User: How can a nanobody hold a helical surface where charged side chains sit right beside greasy ones? The target is a Dabb family protein from Ahrensia kielensis.

Target: MPQIEHCVFFKRAIKVSDNEIAKVMEKLASITERLNGASNFRSGTNISPEGLHQNFLDGFIIQFDDVAARDAYLVDDEHKLAGAMLVELINGGVDGLIVFDLPIISA

Starting nanobody: QVQLVESGGGLVQVGGSLRLSCVVSGSISRLLIMGWYRQAPGKRREMVADIVLGVPESYAGSVKGRFTISRDNAKKTSYLQMNNVKPEDTGVYYCRLYNGGEYWGQGTQVTVSS

Advisor: It has to cover the hydrophobic groups without stranding charges away from water. All structures and outcomes here are computed, with no experimental check. Numbering runs sequentially along each chain, without an antibody scheme. The template is the best design so far, initially your starting nanobody.

User: Does I33H, in CDR1, make a weaker or stronger partner?

Advisor: Weaker, the prediction suggests. I33 rests against target D77, K80 and L81, and the histidine candidate has no reliable pose. A polar ring may suit their carbon surfaces less well.

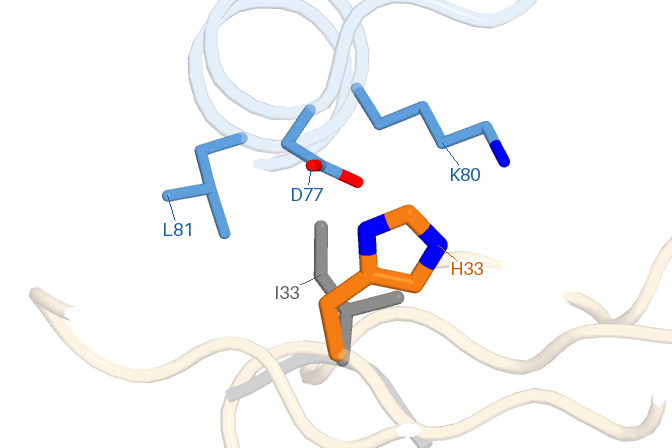
I33H overlaid on the template pose near target D77, K80 and L81, with the old side chain gray, the new orange and the target blue. The close-ups each come from a single predicted structure, whose polar contacts are dashed; a bond that most other predictions lack is treated as absent in the text.

User: What is the expected effect of R96K, in CDR3?

Advisor: It is expected to diminish binding. R96 forms a salt bridge with target D77. Lysine keeps the charge, yet its placement is uncertain, so arginine's reach or forked tip may matter.

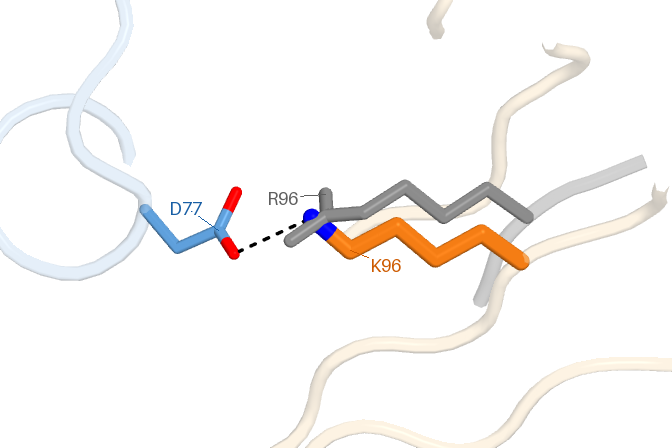
R96K beside target D77.

User: Is Y98H, also in CDR3, stronger or weaker than the template?

Advisor: A weaker binder, as modelled. Y98 lies against target D77, E78 and L81 and hydrogen-bonds to E78. Histidine gives no dependable pose; its shorter ring perhaps cannot do both jobs.

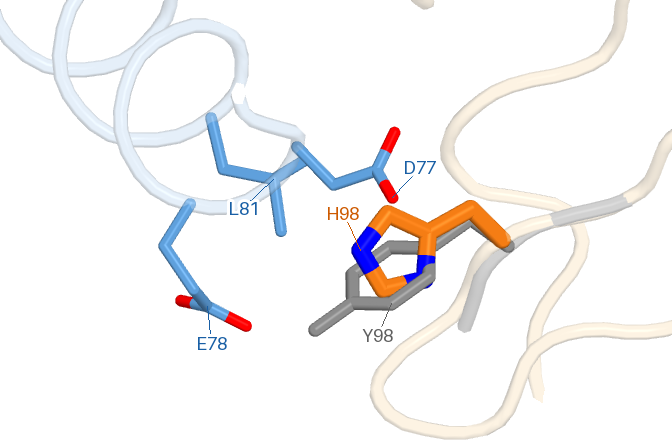
Y98H overlaid on the template pose near target D77, E78 and L81.

User: Does Y98K weaken or strengthen the grip?

Advisor: It is predicted to weaken it. Lysine could in principle pair with target D77 or E78, but no convincing complex emerges. Charge apparently cannot replace tyrosine's ring and hydroxyl.

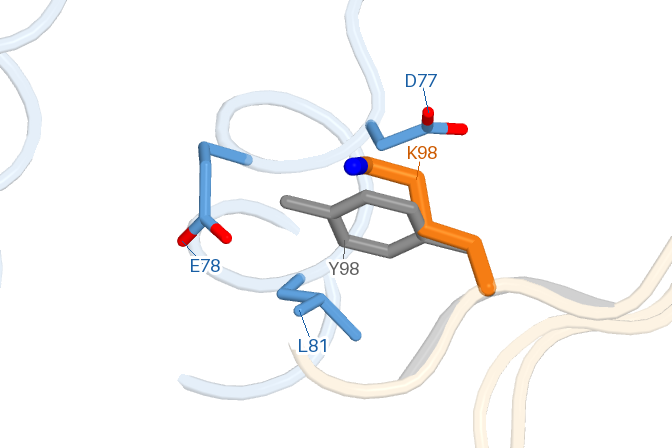
Y98K overlaid on the template pose near target D77, E78 and L81.

User: If we make I33S, do we lose affinity?

Advisor: Yes, predicted affinity falls. The pose becomes doubtful, and serine is probably too small and polar to cover target D77, K80 and L81 as isoleucine does.

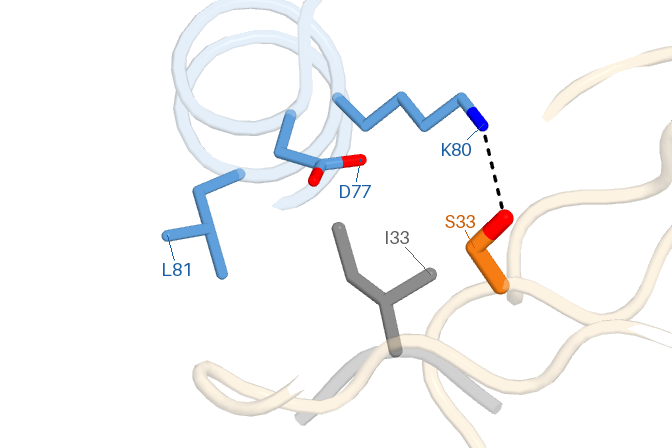
I33S beside target D77, K80 and L81.

User: What is the expected outcome of V52Q with Y98K?

Advisor: Probably diminished binding. V52, in CDR2, only grazes target K80, L81 and A84, and the candidate cannot be placed reliably. Y98K already loses alone, so glutamine's effect is unknown.

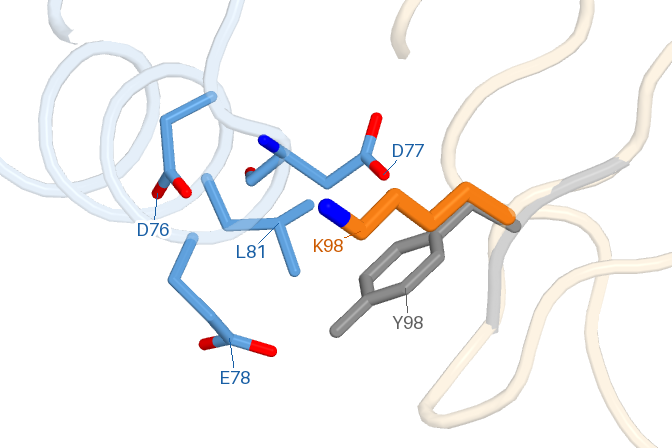
Y98K overlaid on the template pose near target D76, D77, E78 and L81.

User: Does I33L with V52I make a weaker or stronger partner?

Advisor: Weaker, it appears from the prediction. Both side chains stay hydrophobic beside target K80 and L81, yet the pose is uncertain. Shape may matter, though neither edit is isolated.

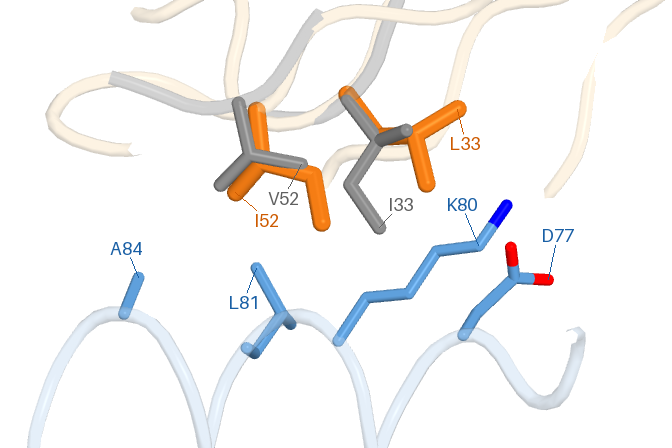
I33L and V52I overlaid on the template pose near target D77, K80, L81 and A84.

User: What should Y98A do to binding?

Advisor: It is expected to reduce it. Alanine removes the ring that meets target D77, E78 and L81, along with the hydroxyl, and no credible pose remains. Tyrosine seems to be an anchor.

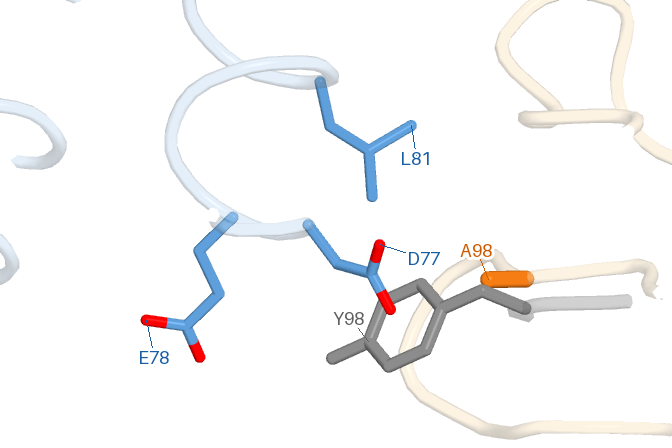
Y98A beside target D77, E78 and L81.

User: Is I33E stronger or weaker than the template?

Advisor: Weaker, by prediction, and without a trustworthy pose. Glutamate might reach target K80, but would also bring negative charge near D77 and L81. Like histidine and serine, it sacrifices isoleucine's nonpolar surface.

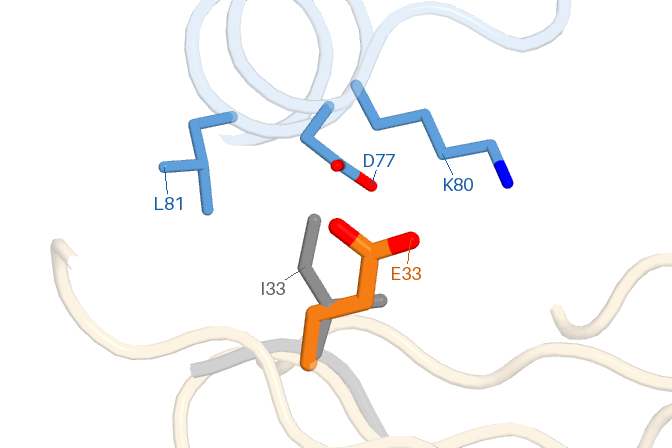
I33E overlaid on the template pose near target D77, K80 and L81.

User: Does I33L with Y98L loosen or tighten the grip?

Advisor: It loosens the modelled grip. Both positions normally touch target D77 and L81, and leucine cannot supply tyrosine's hydrogen bond to E78. The complex is poorly defined, and either edit could be responsible.

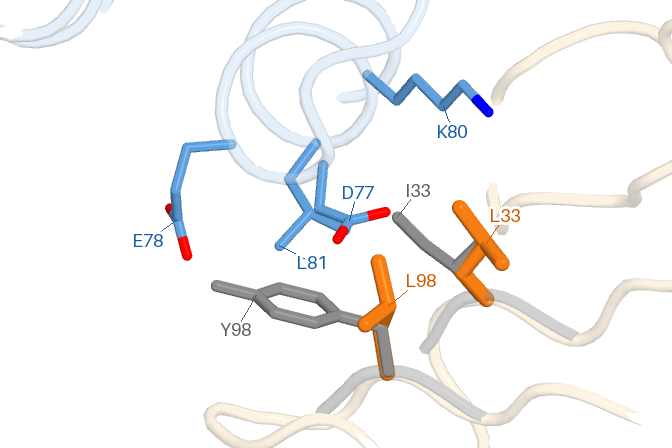
I33L and Y98L overlaid on the template pose near target D77, E78, K80 and L81.

User: With S58T, in CDR2, do we lose affinity?

Advisor: No, we gain predicted affinity. S58 has no consistent target contact, whereas T58 hydrogen-bonds to target K80, perhaps because its methyl group helps orient the hydroxyl. Elsewhere, binder R30 gains a salt bridge with target E88, while binder L32 eases off L81. This candidate becomes the template.

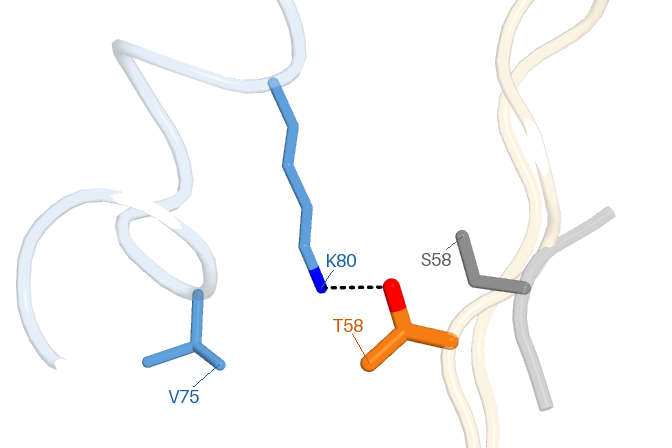
S58T beside target V75 and K80.

User: What is the expected outcome of L32N with D50Y?

Advisor: Probably much diminished binding. L32, in CDR1, merely brushes target L81. D50, in CDR2, sits near the like-charged target D77 but leans on K80 and forms a salt bridge with it. No reliable pose survives. Losing that bridge is a plausible cause, though asparagine may contribute.

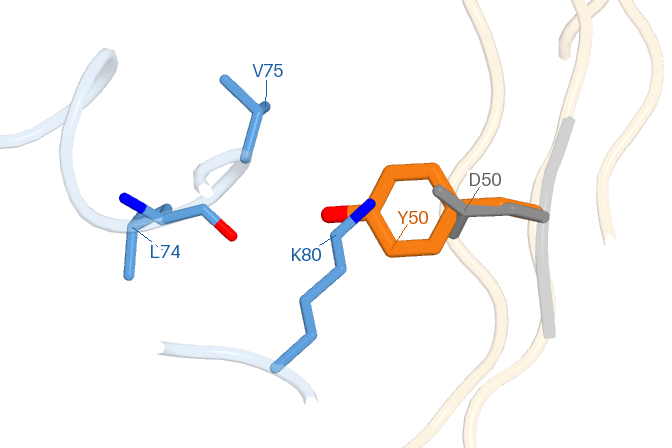
D50Y overlaid on the template pose near target L74, V75 and K80.

User: Does T58A with R96P make a weaker or stronger partner?

Advisor: Far weaker, the prediction indicates, with placement uncertain. The edits remove the groups that hydrogen-bond to target K80 and pair with D77, and proline may also distort CDR3. Their effects cannot be separated.

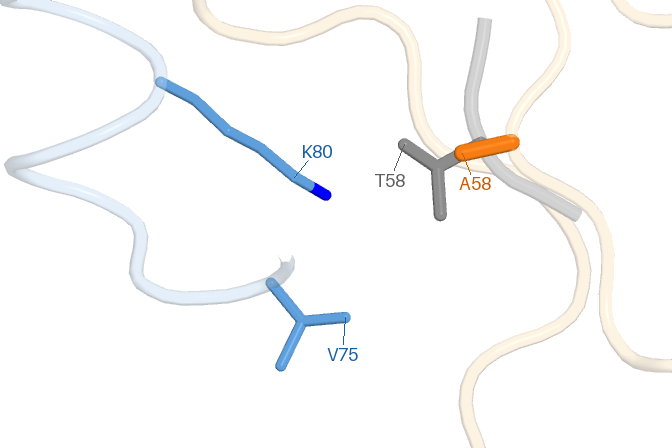
T58A overlaid on the template pose near target V75 and K80.

User: What is the expected effect of I33S with D50E?

Advisor: It is expected to diminish binding greatly. Serine gives up bulk against target D77, K80 and L81, while glutamate lengthens the acid that pairs with K80. The pose is unreliable, but I33S loses alone on the starting design, so D50E cannot be judged.

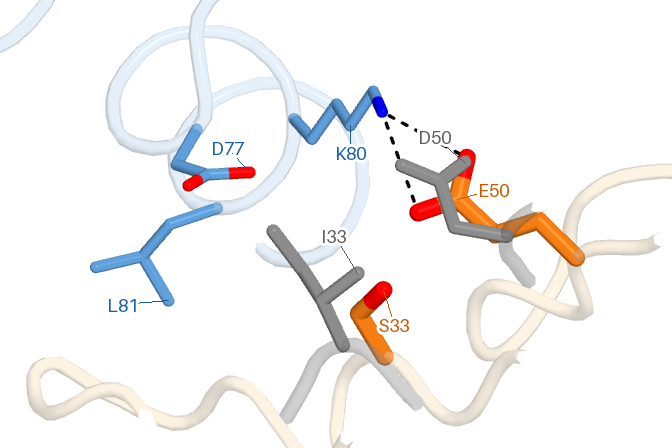
I33S and D50E beside target D77, K80 and L81.

User: Is L32Y with V55L stronger or weaker than the template?

Advisor: A stronger binder, as modelled. Where L32 skims target L81, Y32 settles against L81, A84 and M85. In CDR2, V55 touches target A84, whereas L55 reaches G83 and V87. Meanwhile binder I33 and Y98 stop packing on L81, and D50 keeps its salt bridge to K80 without the packing. Broader hydrophobic coverage probably outweighs those losses, though neither edit can take sole credit. Both join the template.

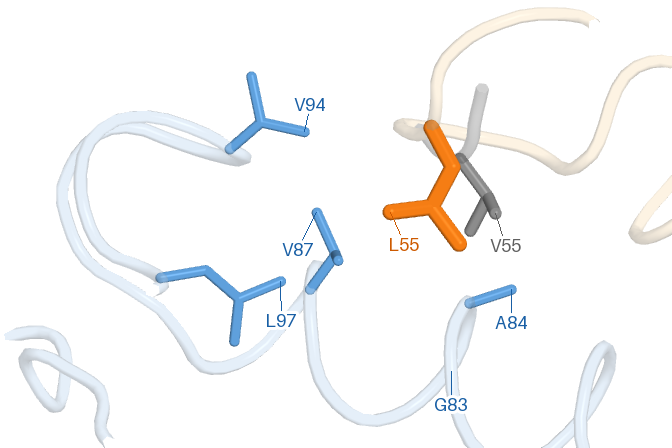
V55L beside target G83, A84, V87, V94 and L97.

User: On this template, does I33L with Y98L weaken or strengthen the grip?

Advisor: It sharply weakens the predicted grip. I33 touches target D77 and K80, and Y98 touches D77 and E78, hydrogen-bonding to the latter. The candidate adopts a different pose, with L33 on K80 and L98 on K80 and L81. Both have left the acidic pair, suggesting that hydrophobic contact alone does not preserve the arrangement.

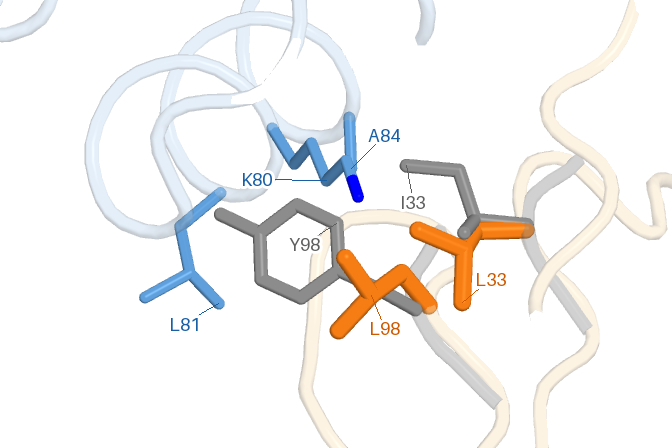
I33L and Y98L near target K80, L81 and A84, with the template laid onto the new pose.

User: If we make R30K, in CDR1, do we lose affinity?

Advisor: No, predicted affinity is about the same. Lysine forms a salt bridge with target E88 just as arginine does, so either positive group seems to serve. The template keeps R30.

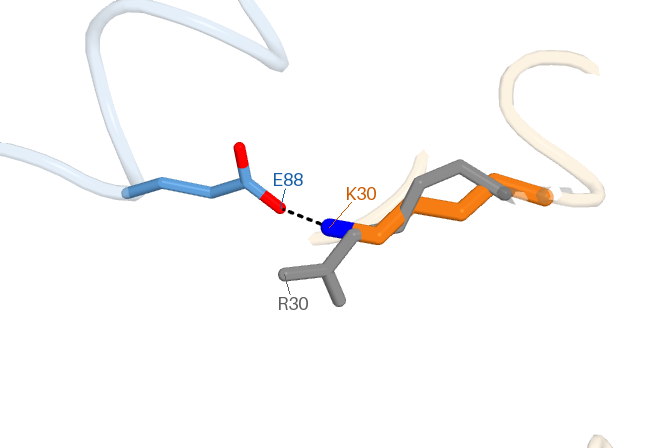
R30K beside target E88.

User: Which design is best overall?

Advisor: The one carrying L32Y, V55L and S58T. It is predicted to bind far better than the start, with moderate confidence in its interface.

Final nanobody: QVQLVESGGGLVQVGGSLRLSCVVSGSISRLYIMGWYRQAPGKRREMVADIVLGLPETYAGSVKGRFTISRDNAKKTSYLQMNNVKPEDTGVYYCRLYNGGEYWGQGTQVTVSS

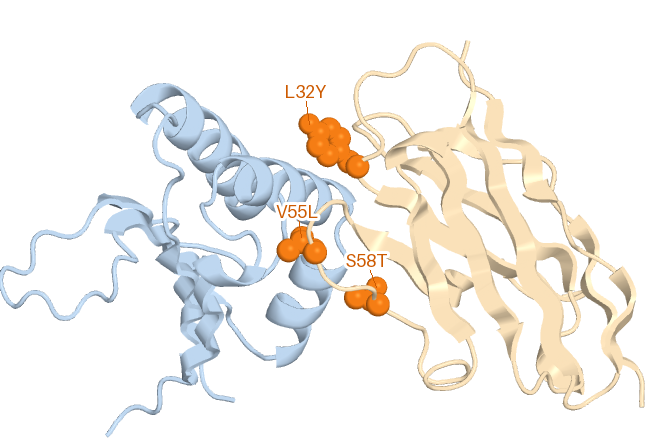
The final complex, with the target pale blue, the binder pale orange and side chains that differ from the start as orange spheres.

User: What does this target want from a binder?

Advisor: The predictions favor matched charges around a hydrophobic patch: arginine at binder position 96 for target D77, aspartate at 50 for K80, and arginine or lysine at 30 for E88. Threonine at 58 is favored too, although its hydrogen bond is not evident in the final interface. Binder E102 remains near the like-charged D77, and its role is untested.

For packing, they favor I33 against target D77 and K80, V52 against K80 and A84, and Y98 against D77 and E78, with its hydrogen bond. Together, the larger Y32 and L55 cover target L81, G83, A84, M85 and V87.

They disfavor polar or charged residues at 33, every tried replacement for Y98, and even the conservative lysine at 96. Near target D77, side-chain shape appears to matter along with charge.